A surface of alanines, a methionine and other nonpolar side chains, edged with glutamines and loop backbone, poses a double problem: a binder must cover the greasy part without stranding the polar groups. Such a site on the energy transducer TonB, from an unclassified Acidocella, was the target of a nanobody (VHH). All structures and binding effects were computed, not measured.

Target sequence: PSADQLGLFRQSMRDAVQAVANQVYPAAAQMAGQSGAAEVTFTYDNGQVTGIALSRSSGYPLLDQAALQAARIAHYPMPPQGFAGRVYSVTVEVIFRAAATSVDGD

Starting nanobody: QVQLQESGGGLVQPGGSLTLSCAASGYTYSLKVTGWFRQAPGKENEGVAAIPKYDSFPTYADSVKGRFTISRDNAKDTVYLRMNSLKPEDTAIYYCASSKEFLLFNSDKWYWGQGTQVTVSS

The two are predicted to dock like this:
């Protein structure tokens, strides 16, 4: 596979995990001003993942747990043409960014 | 429908202590997490501390860890923020916020109090 195909493949898996992460950001972490990024590594085999592990902590246990859960329940894409039949070790950065401004202050 | 009312703000000298209260009323059974934000003049809102309603540990911002303690009295539907060793940089309007969900939301879906001023000045 070309470098462009590999880049798109990695991005699609990161996007799948990040979509779930955006929905599982703990309210307690947000209220305590905890934000950042964790790295999660897993084995990808034909749309399925195993061996999910935290490879770099965000520094906050709540965010680390949320990142692992996001990787566990994400809906991964099927492999692109030419990628099928192989097993991949994938590391993705999972980002928890504080929500936009909360109170209008009126 | 939930309403949050803060109290306990005021003026205090550096090194002093103050305790804020956040009393909830209405459909409080639906609340899962309550916490505190603060906003200093010219700054964005900053999360300070949070406490889940059910059997979980409180969580704190790095800037207040070891100085502030969040606690809850479920019988009174009230959350407290005990602030010790106060510094001028703690000066802000403190807002109570509460969520019906443990997990992520747009903060526009949280319930918010009206705020209480804390001023730390010599």
């Amino acid at each position: 596979p070309s470098a462009d195909q590999l880049g798109l493949f990695r991005q699609s898996m990161r996007d799948a995990v990040q979509a779930v992460a955006n929905q599982v950001y703990p309210a307690a972490a947000q209220m305590a001003g905890q934000s950042g990024a964790a790295e999660v590594t897993f084995t990808y085999d034909n749309g399925q993942v195993t061996g999910i592990a935290l490879s770099r902590s965000s520094g906050y246990p709540l965010l680390d747990q949320a990142a692992l859960q996001a990787a566990r329940i994400a809906h991964y894409p099927m492999p692109p043409q030419g990628f099928a039949g192989r097993v991949y070790s994938v590391t993705v950065e999972v980002i928890f960014r504080a929500a936009a401004t909360s109170v209008d202050g009126d | 429908q939930v309403q949050l009312q803060e109290s306990g703000g005021g003026l205090v000298q550096p090194g002093g202590s103050l305790t804020l209260s956040c009393a909830a009323s209405g459909y409080t059974y639906s609340l899962k997490v309550t916490g505190w934000f603060r906003q200093a003049p010219g700054k964005e809102n900053e999360g300070v501390a949070a406490i889940p309603k059910y059997d979980s540990f409180p969580t704190y911002a790095d800037s207040v860890k070891g100085r502030f303690t969040i606690s809850r009295d479920n019988a009174k539907d009230t959350v407290y923020l005990r602030m010790n060793s106060l510094k001028p940089e703690d000066t802000a309007i403190y807002y109570c916020a509460s969520s019906k969900e443990f997990l992520l939301f747009n903060s526009d879906k949280w319930y918010w109090g009206q705020g209480t001023q804390v001023t730390v000045s010599s």

Numbering is sequential along each chain, not by an antibody scheme. Each trial made substitutions in the nanobody that was best so far, called the parent. Initially, the framework backbone hydrogen-bonded to the target's Met31, Ala32 and Gln34, while CDR3 lay along target residues 24 to 31.

## Trial 1

Leu104Glu and Trp110Asp altered CDR3, where the leucine had contacted and backbone-bonded to the target's Tyr25, and the tryptophan had covered its Gln30 and Met31. Relative to the parent, predicted binding deteriorated sharply. No reliable pose emerged, plausibly because carboxylates are costly to bury against an uncharged surface.

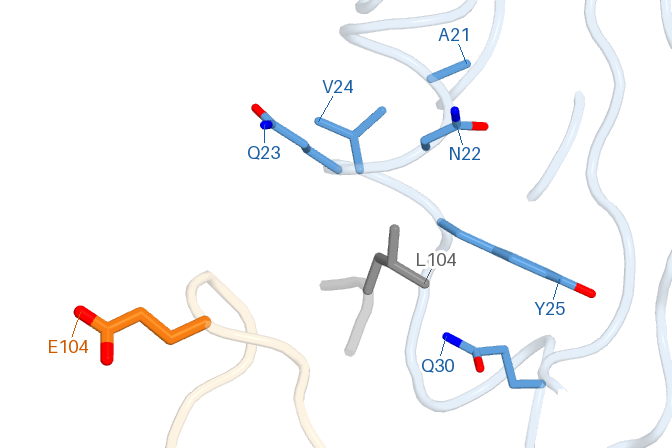
Leu104Glu overlaid on the parent's pose near target Tyr25 and Gln30, with the old side chain gray, the new orange and target residues blue. Dashes in these pictures mark polar contacts in a single prediction; some don't hold up in repeat predictions, and the text doesn't count them.

## Trial 2

Val33Leu enlarged a CDR1 residue resting on the target's Ala28 and Met31; Ser107Gly altered a CDR3 residue without steady contact. Under this pair, predicted affinity moved downward. The pose became uncertain, perhaps through crowding by leucine or loop flexibility from glycine.

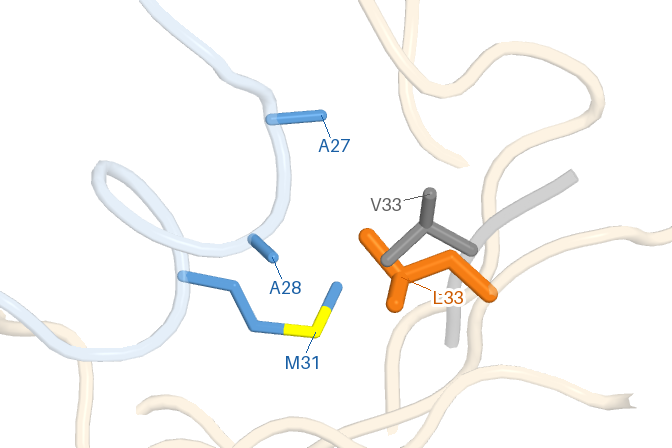
Val33Leu beside target Ala27, Ala28 and Met31.

## Trial 3

Thr34Met changed a CDR1 residue grazing the target's Met31, and Trp110Met replaced the ring over its Gln30 and Met31. In the model, the pair appeared neutral and was not kept. Met110 retained only the target's Met31, the nanobody's Met34 remained marginal, and Leu104 lost its packing against target Tyr25. A nonaromatic hydrophobe apparently sufficed at 110.

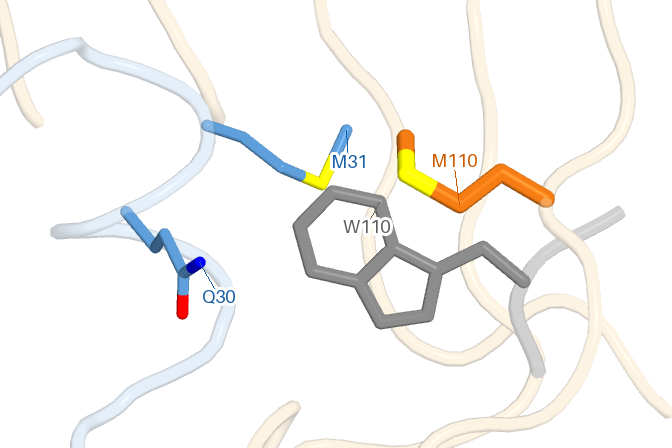
Trp110Met beside target Gln30 and Met31.

## Trial 4

Ala50Trp replaced a CDR2 methyl group against the target's Ala28 and Met31; Phe102Tyr altered a CDR3 residue backbone-bonded to its Ala27. Predicted binding deteriorated greatly. The complex could not be modelled confidently, and an indole probably could not fit the alanine's space, although the tyrosine may have contributed.

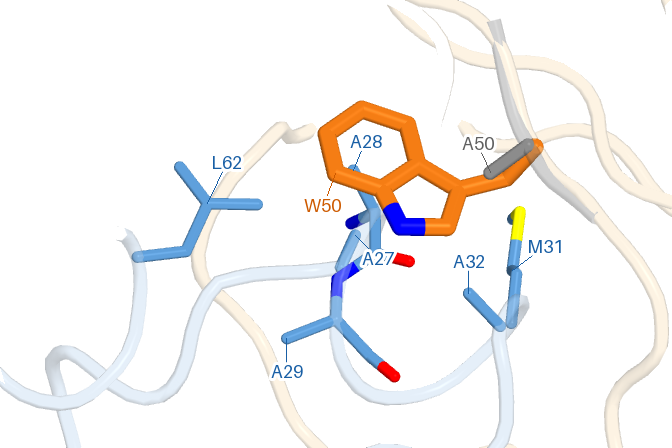
Ala50Trp overlaid on the parent's pose near target Ala28, Met31 and Ala32.

## Trial 5

Thr34Tyr put a ring at the fringe of the target's Met31, and Ala50Gly removed the methyl touching its Ala28 and Met31. Computed affinity moved downward, leaving no dependable pose. Glycine may have left a cavity, or tyrosine may have been too bulky.

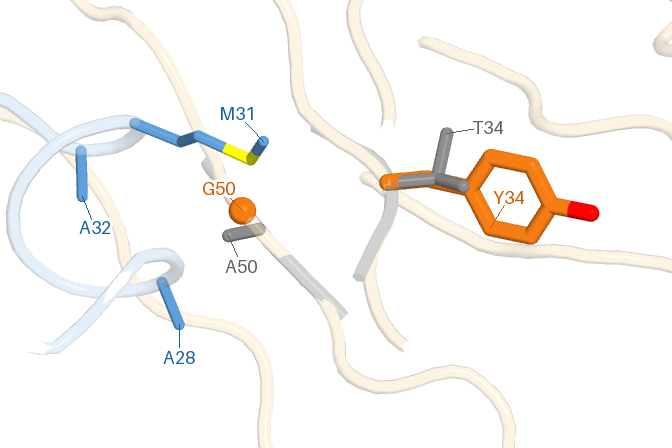
Ala50Gly and Thr34Tyr near target Ala28, Met31 and Ala32.

## Trial 6

Leu103Phe and Leu104Ile replaced the CDR3 leucines lying against the target's Val24 and Tyr25, respectively. The pair appeared neutral in the prediction, and the parent stood. Phe103 reached the target's Val24 and Pro26, Ile104 traded Tyr25 for Ala27 and a backbone hydrogen bond to Gln30, and framework Phe37 gained target Thr101. The loop seemed to rearrange without net benefit.

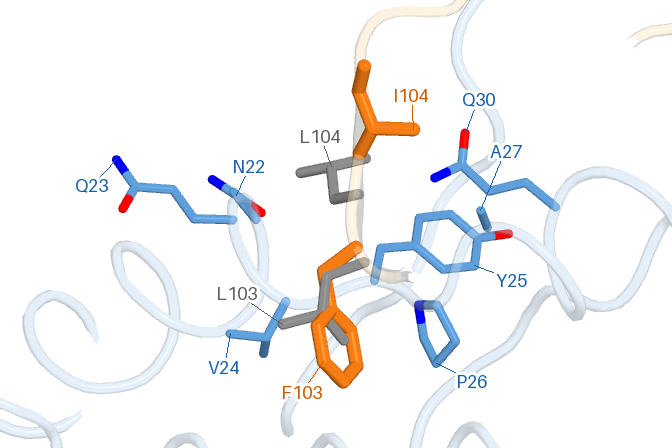
Leu103Phe and Leu104Ile along target Val24 to Ala27 and Gln30.

## Trial 7

Leu103Thr and Leu104Asn made the same neighbors of the target's Val24 and Tyr25 more polar. Predicted binding improved, and the variant became the parent. Thr103 still touched the target's Val24, Asn104 kept the backbone bond to Tyr25 without the packing, and framework Asn45 gained a hydrogen bond to target Thr101. Large hydrophobes thus seemed unnecessary here.

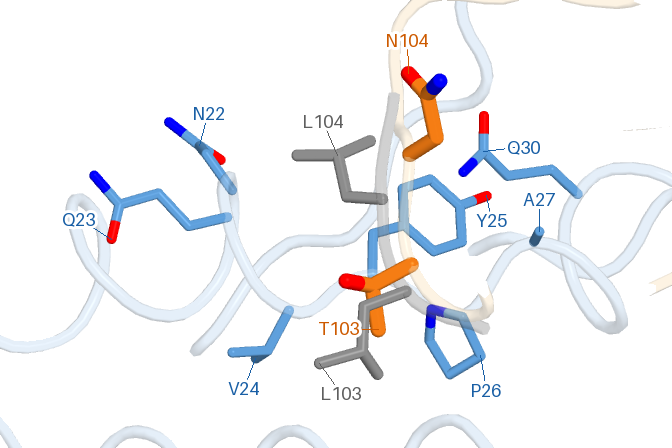
Leu103Thr and Leu104Asn beside target Val24 and Tyr25.

## Trial 8

Val33Leu, at a position now touching the target's Ala27, Ala28 and Met31, was paired with Phe105Trp, at a CDR3 position against its Gln23. Modelled affinity moved downward. Leu33 kept the same partners, Trp105 shifted to the target's Asn22, Trp110 gained its Ala27, and Thr59 lost its Leu62. The added bulk may have nudged the nanobody out of register.

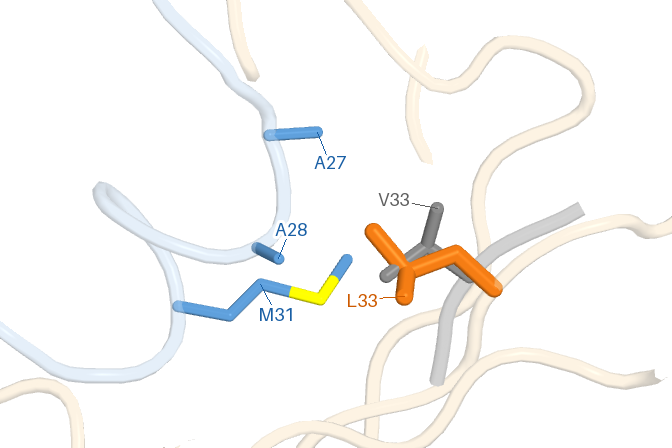
Val33Leu against target Ala27, Ala28 and Met31.

## Trial 9

Thr59Lys altered a CDR2 residue against the target's Ala32 and Leu62, and Phe102His altered the backbone partner of its Ala27. The pair appeared to compromise predicted binding severely, with no credible pose. A charge beside nonpolar residues, or a polar ring at 102, could have been responsible.

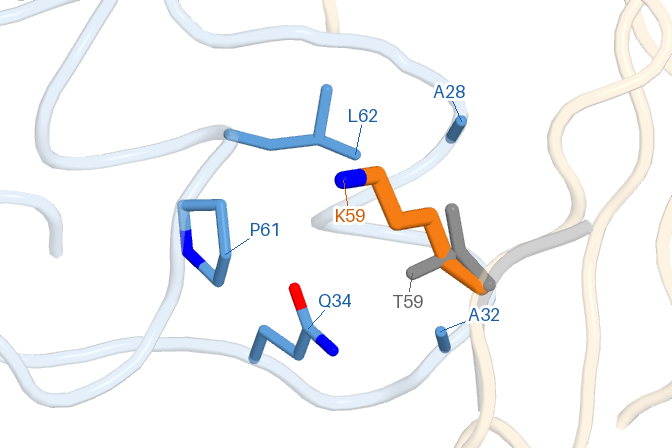
Thr59Lys overlaid on the parent's pose near target Ala32, Gln34 and Leu62.

## Trial 10

Asn106Asp changed a CDR3 residue lacking steady contact, and Trp110Glu replaced the cover over the target's Gln30 and Met31. Computed binding deteriorated sharply, and the pose was undefined. Together with trials 1 and 3, this suggested that position 110 accepted a hydrophobe but not an acid.

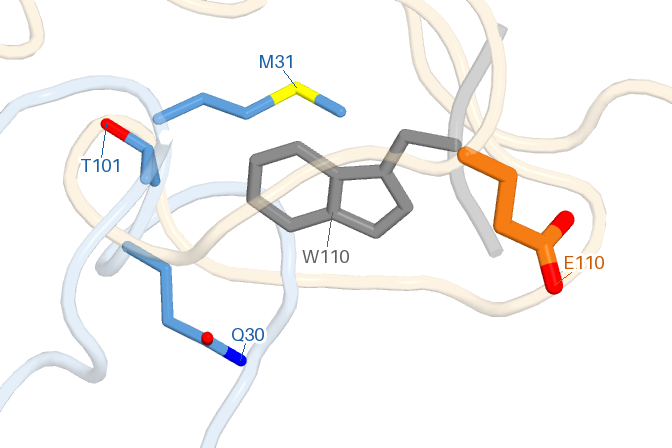
Trp110Glu overlaid on the parent's pose near target Gln30, Met31 and Thr101.

## Trial 11

Ala97Asp changed a residue at the base of CDR3 that brushed the target's Met31, and Phe105Asn removed the ring against its Gln23. Predicted affinity moved far downward, and no trustworthy complex resulted. A carboxylate near the methionine was a plausible cause, though it was not tested alone.

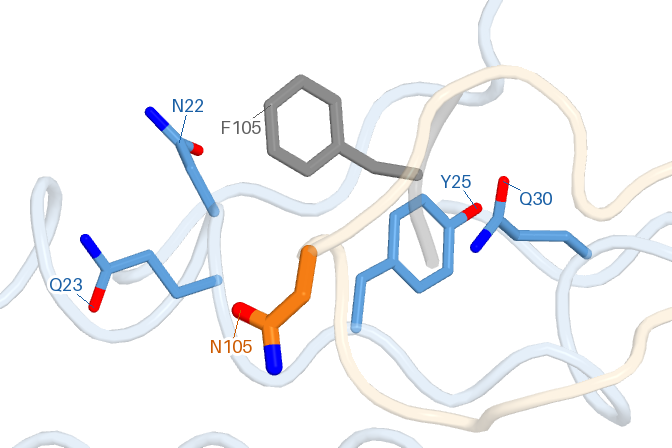
Phe105Asn overlaid on the parent's pose near target Gln23 and Tyr25.

## Trial 12

Ala50Pro altered the contact with the target's Ala28 and Met31, and Thr103Ser removed a methyl beside its Val24. In the model, the pair appeared to compromise binding heavily. The pose was unresolved; proline may have distorted the strand that bonds to the target, and serine offered less nonpolar surface.

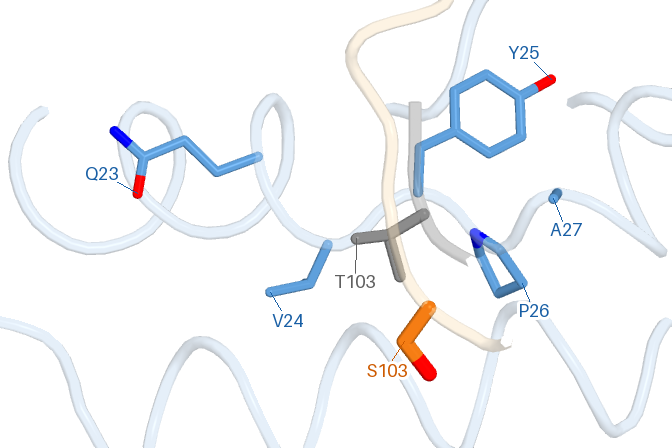
Thr103Ser near target Gln23, Val24 and Tyr25.

## Trial 13

Thr59His changed the neighbor of the target's Ala32 and Leu62, and Phe105Thr shrank the residue against its Gln23. Predicted binding improved, and both were carried forward. His59 kept only the target's Leu62, Thr105 kept Gln23, and Trp110 gained Ala27. Val33 lost the target's Ala27 and Met31, and Asn45 lost its hydrogen bond, so the contacts did not readily explain the gain.

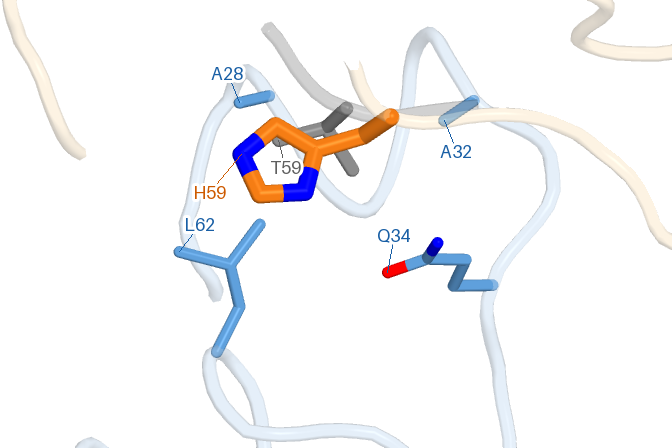
Thr59His near target Ala32, Gln34 and Leu62.

## Trial 14

Ser107Gly altered a residue now skimming the target's Thr101, and Lys109Tyr a CDR3 residue without steady contact. Computed affinity moved steeply downward, with no convincing pose. So little direct contact could not account for this; a change in loop conformation was possible.

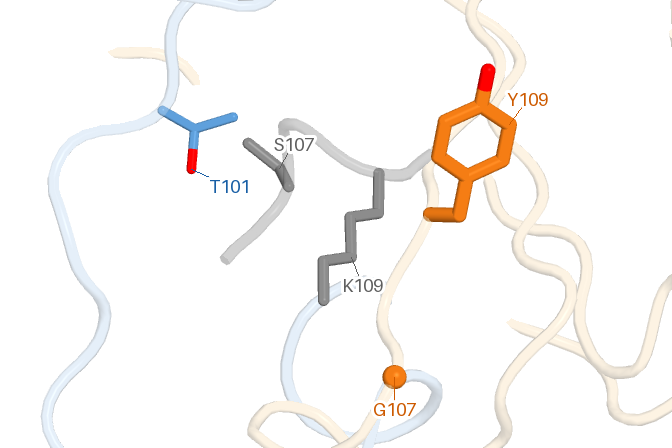
Ser107Gly and Lys109Tyr overlaid on the parent's pose near target Thr101.

## Trial 15

His59Thr reverted the residue against the target's Leu62, and Thr103Gly removed the side chain against its Val24. The pair appeared to compromise predicted binding greatly. The nanobody adopted a different pose, with Thr59 against the target's Pro61, Asp64 and Gln65, hydrogen-bonding to the first and last, while Gly103 only grazed target residues 23 to 26. Since Thr59 had suited the original pose, glycine was the likelier cause.

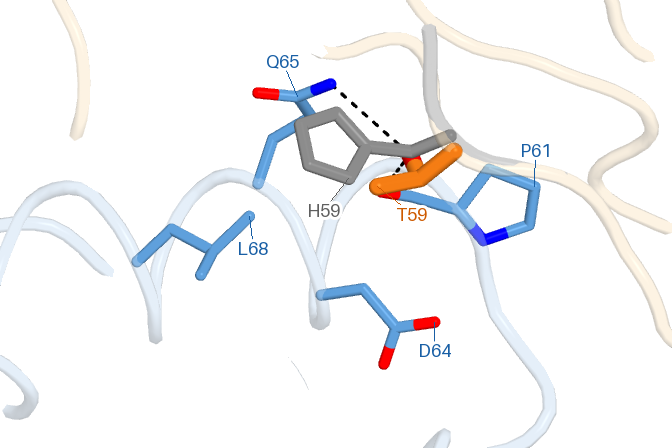
His59Thr near target Pro61, Asp64 and Gln65, with the parent overlaid on the new pose.

## Trial 16

Glu101Ala removed a CDR3 charge at the edge of the target's Ala27, and Phe102Leu altered that alanine's backbone partner. Predicted binding improved, giving a new parent. Both positions kept their contacts, while Val33 regained the target's Met31, Asn104 made a backbone bond to Gln23, and Thr105 reached Ala27. Losing the acid or the ring may have let the loop settle better.

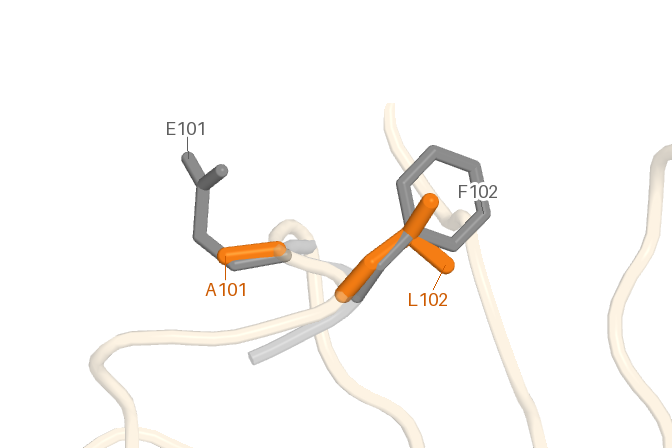
Glu101Ala and Phe102Leu, with no target residue close enough to be drawn.

## Trial 17

Asn104Asp charged the backbone partner of the target's Gln23, and Asn106Leu replaced a residue brushing its Gln30. Modelled affinity moved downward. Asp104 lost that bond and Leu106 made no steady contact, while Thr105 returned to the target's Gln23, giving up Ala27 and a backbone hydrogen bond to Gln30. Either substitution may have displaced the loop.

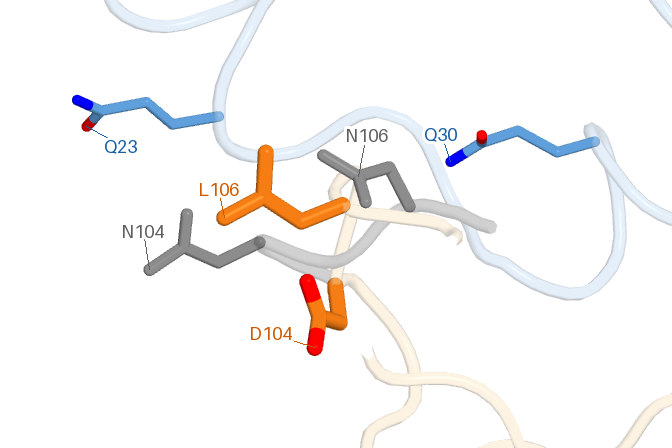
Asn104Asp and Asn106Leu near target Gln23 and Gln30.

## The resulting design

The trial 16 variant was best overall, with a confidently modelled interface and far better predicted binding than the start. It carried Thr59His, Glu101Ala, Phe102Leu, Leu103Thr, Leu104Asn and Phe105Thr.

Final nanobody: QVQLQESGGGLVQPGGSLTLSCAASGYTYSLKVTGWFRQAPGKENEGVAAIPKYDSFPHYADSVKGRFTISRDNAKDTVYLRMNSLKPEDTAIYYCASSKALTNTNSDKWYWGQGTQVTVSS

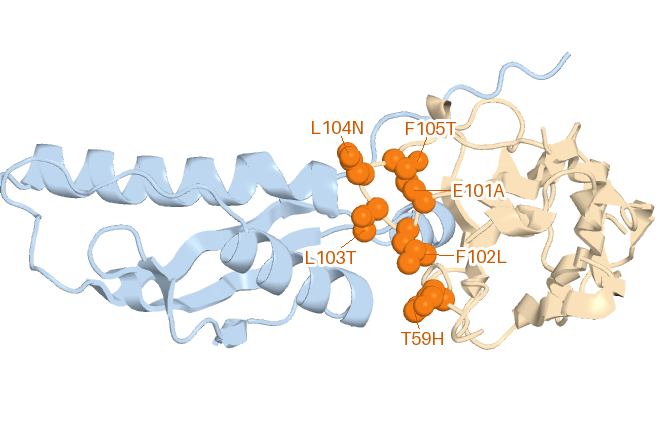
The final complex, with the target pale blue, the nanobody pale orange and substituted side chains as orange spheres.

## What the target asks of a binder

The predictions favored a nonpolar enclosure for the target's Met31, formed by the nanobody's Val33, Phe37, Ala50 and Trp110, with methionine tolerated at 110. Nanobody residues 48, 49, 60 and 61 supplied backbone hydrogen bonds to the target's Met31, Ala32 and Gln34. At the margins, His59 met target Leu62, Asp62 bonded to target Tyr60, and Trp112 covered target Thr101 and Val103.

In CDR3, the predictions favored modest, uncharged side chains: alanine at 101, leucine at 102, threonine at 103 and 105, and asparagine at 104, lying along the target's Gln23, Val24, Ala27 and Gln30. They disfavored new acids, especially at 110, replacement of Ala50, leucine at 33, polar rings at 102, anything smaller than threonine at 103, and glycine at 107. Because every trial paired its substitutions, these individual preferences remained inferences.